# An antibody Fv against a ubiquitin-like domain

The starting design is an antibody Fv that holds the tail of its target, a ubiquitin-like domain-containing protein from Osteoglossocephalai, between its heavy and light chains. Heavy-chain loops also reach across the neighbouring sheet. Every structure and binding effect described here is a computational prediction, not a measurement.

Target sequence: KGTTSVKTLAEYGVRSGSTVIVLVTEPGPIQVFLKTVNGTIHTYEITPGETVSEFKRKVFNKERVAVDQQRLIYEGRQMEDGKKLEDYDVTNESTIFLTLRLRGG

Starting design: VH: QVQLVQSGAEVKKPGASVKVSCKASGYGVVYLDVNWVRQAPGQGLEWMGDIDANDGDTQYDKKFQGRVTMTRDTSISTAYMELSRLRSDDTAVYYCARNVVLVRSGEITSVWGQGTTVTVSS VL: DIQMTQSPSFLSASVGDRVTITCRASQGINLLVAWYQQKPEKAPKRLIYANSNLQSGVPSRFSGSGSGTEFTLTISSLQPEDFATYYCQQILFLPGTFGQGTKLEIK

The two are predicted to dock like this:
Amino acid sequence: KGTTSVKTLAEYGVRSGSTVIVLVTEPGPIQVFLKTVNGTIHTYEITPGETVSEFKRKVFNKERVAVDQQRLIYEGRQMEDGKKLEDYDVTNESTIFLTLRLRGG
Amino acid sequence: QVQLVQSGAEVKKPGASVKVSCKASGYGVVYLDVNWVRQAPGQGLEWMGDIDANDGDTQYDKKFQGRVTMTRDTSISTAYMELSRLRSDDTAVYYCARNVVLVRSGEITSVWGQGTTVTVSS
Amino acid sequence: DIQMTQSPSFLSASVGDRVTITCRASQGINLLVAWYQQKPEKAPKRLIYANSNLQSGVPSRFSGSGSGTEFTLTISSLQPEDFATYYCQQILFLPGTFGQGTKLEIK
């Protein structure tokens, strides 16, 4: 996440007697794509731990769609305001669909 | 693939209430807001209100505020519209309609129920 | 409430004709207009949402356009199955107001 590709120690076959140093880095920001109702795709930067509510605010600022009209769909789920983007397994270059509270069928 | 099936026709007297159901079935979609639209005989379409599929939040046309209640039961994929204190000008076909998002493509499409005729007469 | 005024109320046309139906909103609706087709005794079918997005399965002869307060539905080459009543709807403001309808009849 927001990091370069890293091979695990298991992939190198590390064994017995070795000192293993584990490098832990904080996740960096990722980029996601938002596909709007008009089919236009816009890129958003997502900070670590970002909530759905915070993301909807970014969408409002850029797309001018009121937060309460926004419906965000990712991989078969409508994203809920009380959750984090990471709770839906959103990763770098994920595409999120923006639709609206459409009045009519 | 996706279907909305509504409850059957109703004949009611003025002052009564009616509750219409709308059951969704089908795979591969995310069901969005349920909308209720009515059509009086020989007339056009009239939006009544909607209910959010996730949190149950409702929005009603002010002309029905206080007489309409929209609910849903997610466990059986069914939405309901109840209209109280019926009068003769409530005679209409009542439709449920849903926006759905196709999971594979993200395309938005719409599905309508077959309609429920409600006749209000003395 | 936002008024949606359709014109014409009735339209007579022949198979093969290009047909336009106009809908005027009483204020700007940010391209949030939908178009529906309804045949007698049937539920409406949405053809177009958000001004110009053609629903999957709707023939490409149908198109929507417009901006501001003026919006049009166009059928580029009318087919026998297109004789129906057409409605516009604004989907931005509460309540989601429909136009009064345009009945398209065979000439």

Numbering runs sequentially along each chain and follows no antibody scheme. The target's tail, Arg101 through Gly105, meets acidic and hydrogen-bonding residues, while its sheet presents Arg71, Ile73, Phe97 and Thr99. Each variant is made from the best design so far, the incumbent, and compared with it.

## The tail pocket and its acidic rim

If I introduce glutamine in place of heavy-chain Asn35 and tyrosine in place of heavy-chain Gly106, does predicted binding go down?

Result: No, it holds steady, and neither replacement is kept. Glutamine retains the hydrogen bond to the backbone of target Leu102 but loses the one to Gly104. Tyrosine rests on target Phe97 and bonds to the Thr95 backbone, so gain and loss may cancel.

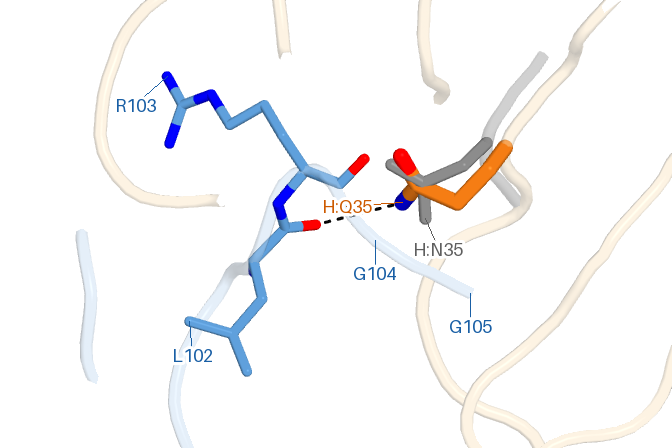
Glutamine (orange) in place of heavy-chain Asn35 (gray), with target Leu102 through Gly105 in blue. These views use one predicted model apiece and draw its polar contacts as dashes; only those that persist from model to model count as bonds in the text.

What do arginine in place of heavy-chain Asp50 and leucine in place of heavy-chain Asn99 do to the strength of the complex?

Result: They are predicted to weaken it greatly. Asp50 forms a salt bridge with target Arg101, and Asn99 hydrogen-bonds to the tail's backbone. The variant has no reliable pose, so charge repulsion and lost hydrogen bonds are only plausible causes.

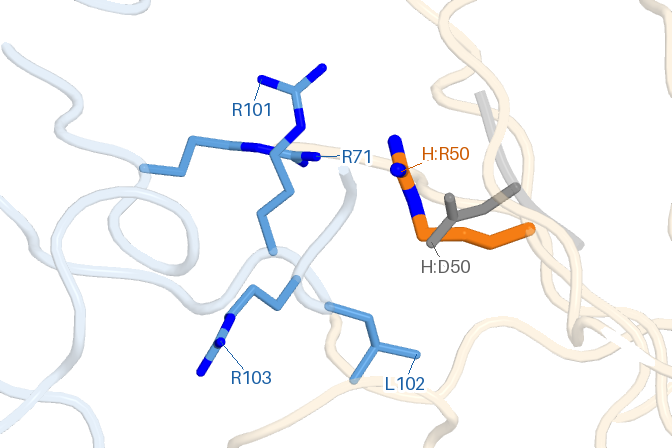
Arginine in place of heavy-chain Asp50, with target Arg71, Arg101 and Arg103.

Would the variant with glutamate in place of heavy-chain Asp52 bind more weakly than the incumbent, or more strongly?

Result: Probably neither; the predictions are roughly equal, and Asp52 stays. The longer acid keeps the salt bridge to target Arg71 and also reaches Arg101. Hydrogen bonds to the tail from heavy-chain Asp57 and Asn99 are lost, perhaps offsetting that gain.

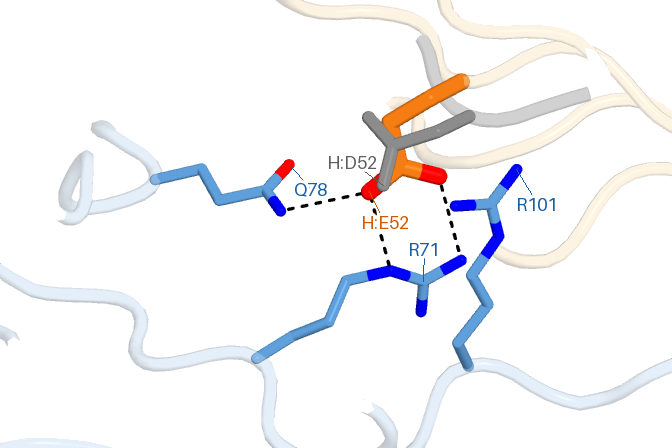
Glutamate in place of heavy-chain Asp52, with target Arg71, Gln78 and Arg101.

At a best estimate, do histidine in place of heavy-chain Asn54 and glutamine in place of light-chain Leu92 strengthen, weaken or preserve binding?

Result: They preserve it, by this prediction, and are not adopted. Histidine adds a hydrogen bond to target Gln78, which asparagine only leans against. The light-chain glutamine keeps a backbone hydrogen bond to target Arg103 but gives up the one to Gln69.

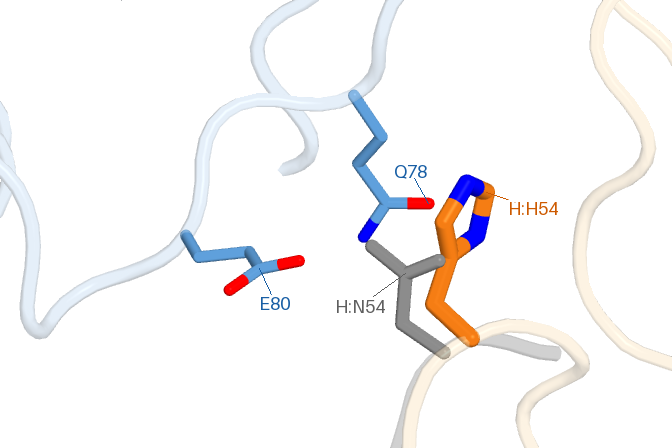
Histidine in place of heavy-chain Asn54, with target Gln78 and Glu80.

Would threonine in place of heavy-chain Ser105 disrupt binding?

Result: No, modelled binding looks undisturbed, and serine stays. Both side chains only graze target Lys35 and Phe97, so the extra methyl group probably has little to press against.

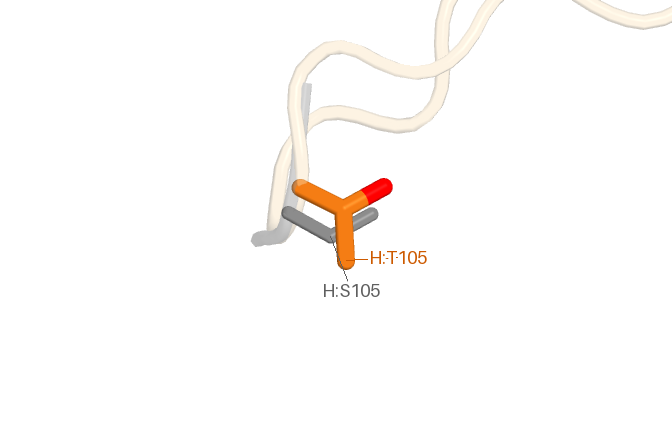
Threonine in place of heavy-chain Ser105, with no target residue near enough to draw.

Are phenylalanine in place of heavy-chain Asp33 and glutamate in place of heavy-chain Asp50 likely to make the binder stickier?

Result: No, it is predicted to be less sticky. The aspartates pair with target Arg71 and Arg101 respectively, and the variant cannot be placed with confidence. A bulky, uncharged ring may suit this basic patch poorly, or the longer acid may not fit.

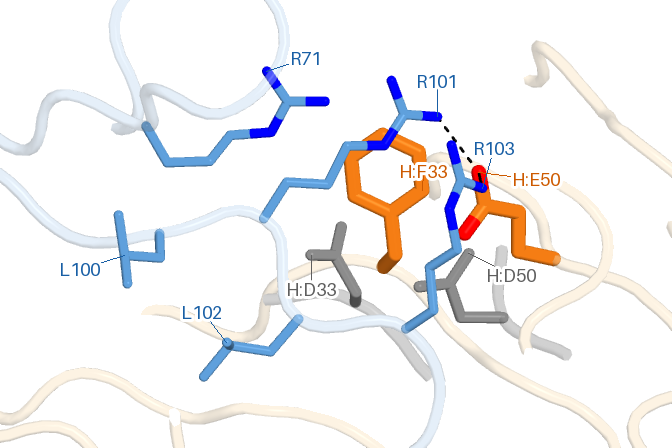
Phenylalanine and glutamate in place of heavy-chain Asp33 and Asp50, with target Arg71, Arg101 and Arg103.

So if I introduce glutamate in place of heavy-chain Asp33 and leucine in place of light-chain Tyr49, does binding go down?

Result: No, computed binding stays level, and the incumbent stands. Glutamate loses the salt bridge to target Arg71. Leucine settles against target Val37 and Leu102, where tyrosine only brushes Val37. Either that packing compensates or this salt bridge matters little.

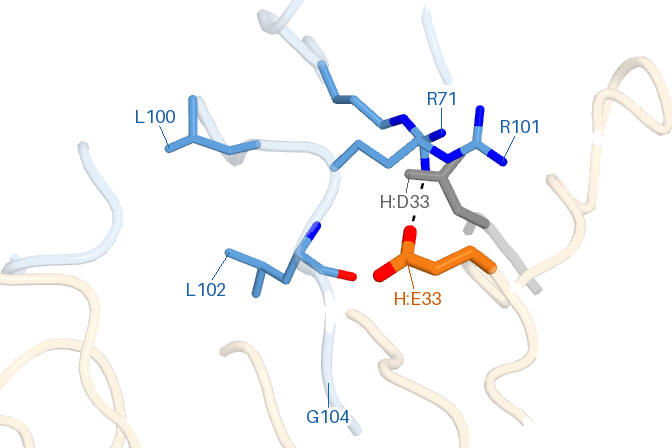
Glutamate in place of heavy-chain Asp33, with target Arg71, Arg101 and Leu102.

## The face of the sheet

What does leucine in place of heavy-chain Gly106 do to the strength of the complex?

Result: It strengthens the modelled complex, and this variant becomes the incumbent. Glycine scarcely reaches target Phe97, whereas leucine lies against both that ring and Lys35. Heavy-chain Val101 also closes onto Phe97. Covering this nonpolar surface probably explains the gain; the earlier tyrosine reaches it too, but its different shape or its companion replacement may cancel the benefit.

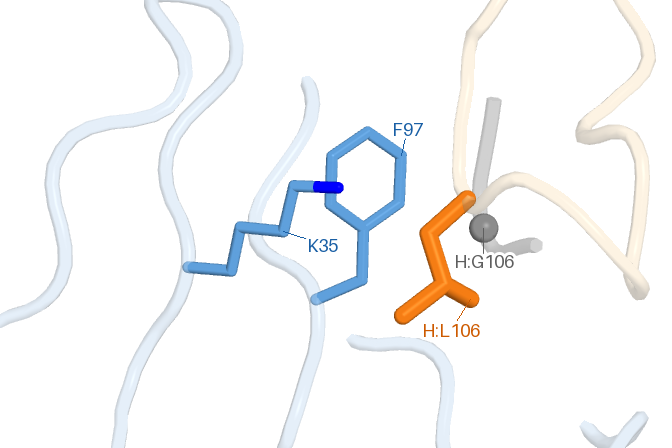
Leucine in place of heavy-chain Gly106, with target Lys35 and Phe97.

Would leucine in place of heavy-chain Tyr31, with arginine in place of heavy-chain Leu32, make binding weaker or stronger?

Result: Stronger, the prediction suggests, and both are carried forward. The old residues hardly meet the target. Leu31 now covers target Ile73 and Thr99, while Arg32 lies along target Arg71 and makes a backbone hydrogen bond to Gln78. The closer fit apparently outweighs placing a positive charge near target Lys56 and Arg71, though neither replacement can take sole credit.

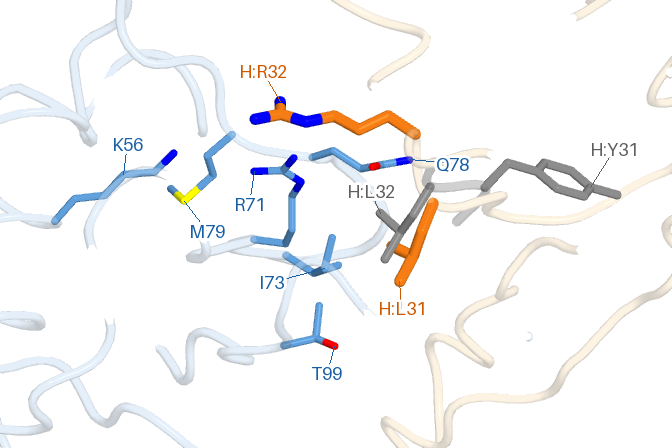
Leucine and arginine in place of heavy-chain Tyr31 and Leu32, with target Lys56, Arg71, Ile73, Gln78 and Thr99.

What is the best estimate for valine in place of heavy-chain Leu31 and aspartate in place of light-chain Leu92: stronger, weaker or preserved binding?

Result: Weaker, as computed. Valine touches target Arg71 instead of Ile73 and Thr99, perhaps being too short to cover them. Aspartate finds no lasting partner where leucine skims target Arg103. Either replacement could be responsible.

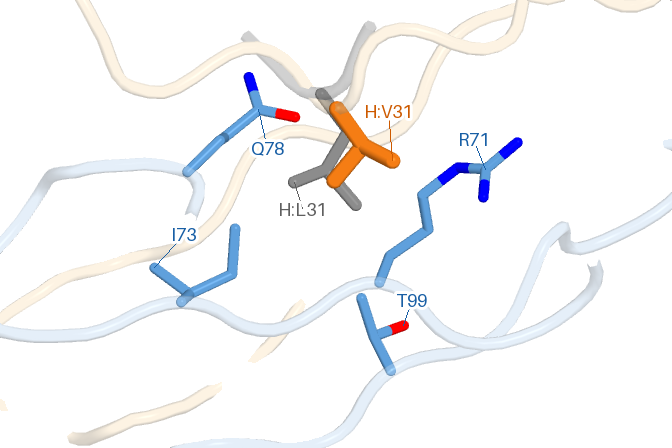
Valine in place of heavy-chain Leu31, with target Arg71, Ile73 and Thr99.

## Along the tail's backbone

Would aspartate in place of heavy-chain Asn99 disrupt binding?

Result: Yes, predicted binding is severely disrupted. Asparagine rests on target Leu102 and hydrogen-bonds to the Gly104 backbone, while aspartate makes only glancing contact with the tail. The two are nearly the same size, so the likely cause is exchanging a hydrogen-bond donor for a charge in an enclosed pocket. The earlier leucine here also lacks a side-chain donor.

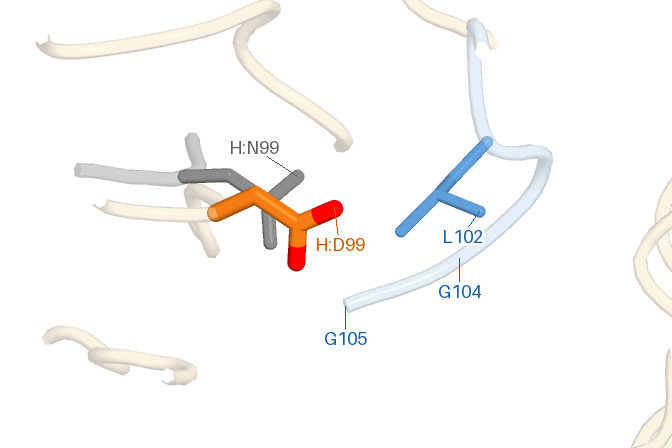
Aspartate in place of heavy-chain Asn99, with target Leu102, Gly104 and Gly105.

Are aspartate in place of heavy-chain Asn35 and leucine in place of heavy-chain Gln59 likely to make the binder stickier?

Result: No, it is expected to be far less sticky. Aspartate loses asparagine's hydrogen bonds to the tail's backbone, leucine loses glutamine's bond to target Arg103, and the pose shifts. The earlier tolerance of glutamine at heavy-chain position 35 fits a preference for a neutral amide, but neither variant tests that position alone.

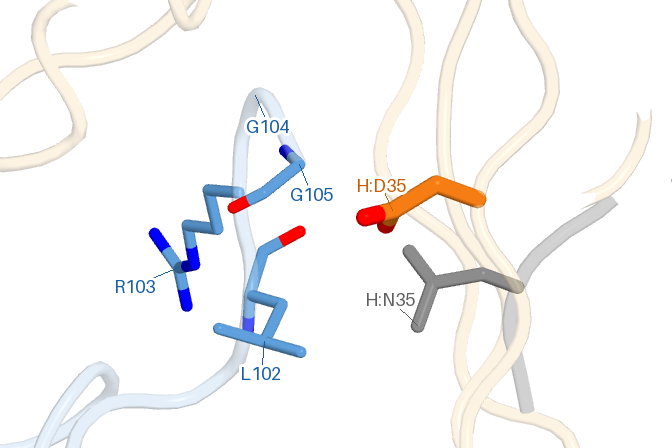
Aspartate in place of heavy-chain Asn35, with target Leu102 through Gly105.

If I introduce phenylalanine in place of heavy-chain Val30 and asparagine in place of light-chain Gln89, does binding go down?

Result: Yes, predicted binding drops. The positions keep their hydrogen bonds, to target Gln78 and Arg103 respectively, so their own contacts do not explain it. The cost may be indirect, since heavy-chain Leu31 leaves target Thr99 and heavy-chain Asn99 loses its bond to target Gly104.

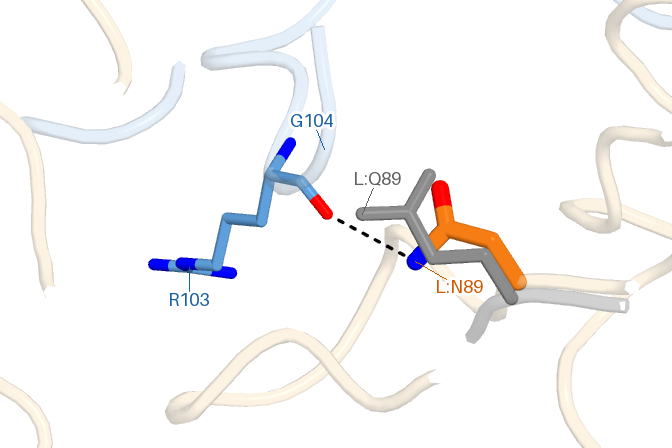
Asparagine in place of light-chain Gln89, with target Arg103 and Gly104.

## The first heavy-chain loop and the target's arginines

What do leucine in place of heavy-chain Val29 and aspartate in place of heavy-chain Gln59 do to the strength of the complex?

Result: They are predicted to strengthen it, and both join the incumbent. Leucine keeps valine's contacts with target Gly76 and Gln78 and extends to Ile73. Aspartate forms salt bridges with target Arg101 and Arg103, where glutamine offers only packing and a hydrogen bond. Longer nonpolar reach and complementary charge may both contribute.

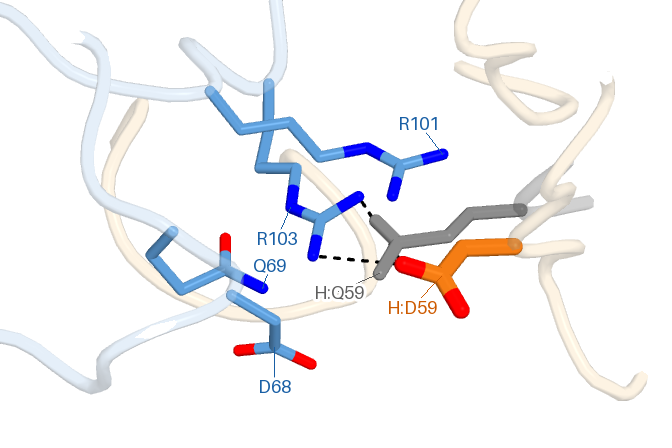
Aspartate in place of heavy-chain Gln59, with target Arg101 and Arg103.

Would the variant with aspartate in place of heavy-chain Arg32 bind more weakly than the incumbent, or more strongly?

Result: Much more weakly, by prediction. An acid might seem a natural partner for target Lys56 and Arg71, yet aspartate makes no stable contact. Arginine's packing against Arg71 disappears, and heavy-chain Leu29 loses target Ile73, Gly76 and Gln78. The long arginine side chain may help seat the whole loop.

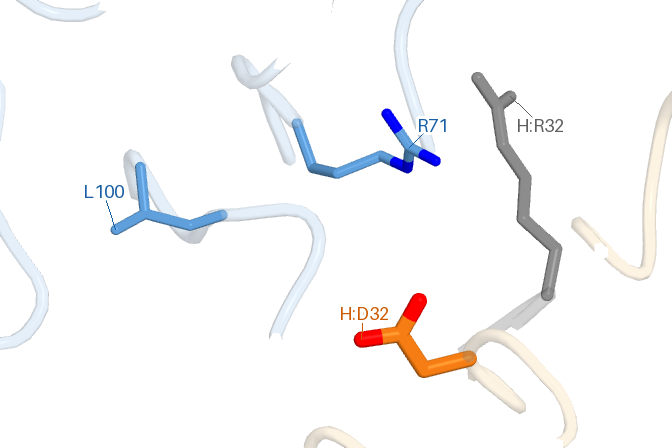
Aspartate in place of heavy-chain Arg32, with target Arg71 and Leu100 and the old binder laid onto the new pose.

At a best estimate, do leucine in place of heavy-chain Arg32 and glutamine in place of heavy-chain Asp59 strengthen, weaken or preserve binding?

Result: They weaken it sharply, by this prediction. Both restore starting residues. Leucine gives up the packing against target Arg71, and glutamine cannot form the salt bridges to Arg101 and Arg103. Heavy-chain Leu29 again loses its contacts, which suggests that it depends on Arg32, although the cost cannot be divided between the replacements.

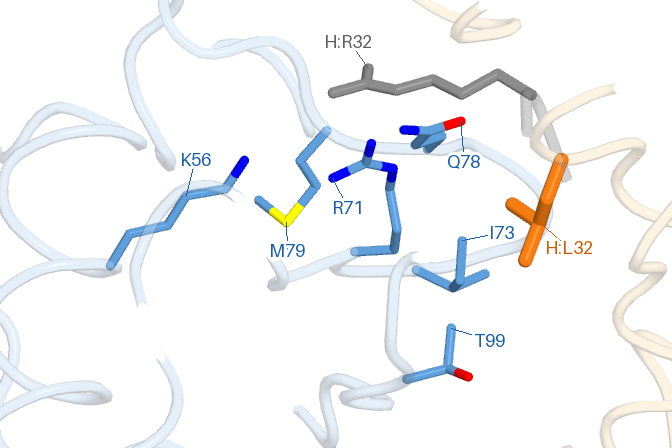
Leucine in place of heavy-chain Arg32, with target Arg71, Ile73, Gln78 and Thr99.

Would threonine in place of heavy-chain Val30 and methionine in place of heavy-chain Asn99 disrupt binding?

Result: Yes, modelled binding is badly disrupted, and no trustworthy pose emerges. Val30 bonds to target Gln78 through its backbone, as threonine could, but methionine cannot reproduce the amide's bond to target Gly104. The other variants at heavy-chain position 99 make methionine the likelier cause.

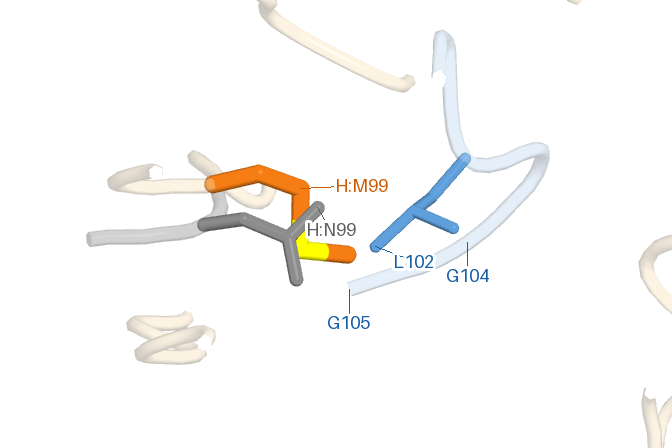
Methionine in place of heavy-chain Asn99, laid onto the earlier design's pose, with target Leu102, Gly104 and Gly105.

## The whole interface

The best design carries heavy-chain Leu29, Leu31, Arg32, Asp59 and Leu106, with the light chain unchanged. It is predicted to bind far better than the start, through a confidently modelled interface.

Final design: VH: QVQLVQSGAEVKKPGASVKVSCKASGYGLVLRDVNWVRQAPGQGLEWMGDIDANDGDTDYDKKFQGRVTMTRDTSISTAYMELSRLRSDDTAVYYCARNVVLVRSLEITSVWGQGTTVTVSS VL: DIQMTQSPSFLSASVGDRVTITCRASQGINLLVAWYQQKPEKAPKRLIYANSNLQSGVPSRFSGSGSGTEFTLTISSLQPEDFATYYCQQILFLPGTFGQGTKLEIK

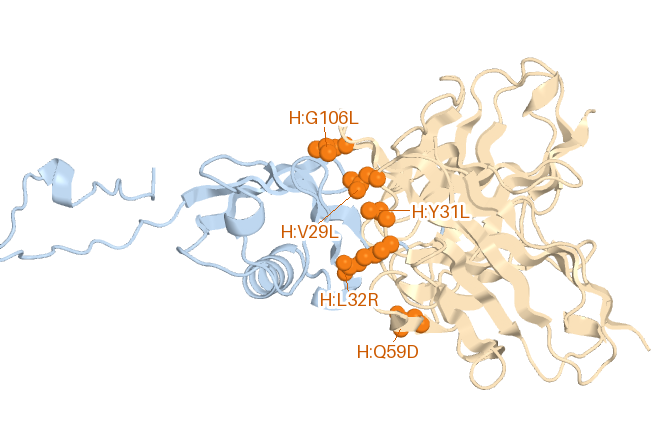
The final complex, with the target pale blue, the binder pale orange and side chains that differ from the start as orange spheres.

On the target's sheet, the predictions favor nonpolar side chains with enough reach: heavy-chain Leu106 against target Phe97, and heavy-chain Leu29 and Leu31 around target Ile73. Around target Arg71, Arg101 and Arg103 they favor an acidic rim, supplied by heavy-chain Asp33, Asp50, Asp52, Asp57 and Asp59. Heavy-chain position 32 is the exception, where a well-packed arginine is preferred despite its charge.

Along the tail's backbone, they favor neutral amides, most clearly heavy-chain Asn99 and, on evidence from paired replacements, heavy-chain Asn35 and light-chain Gln89. They argue against acidic or nonpolar side chains at heavy-chain position 99 and against aspartate at heavy-chain position 32. More tentatively, they discourage an acid at heavy-chain position 35, a positive charge at 50 and a shorter side chain at 31.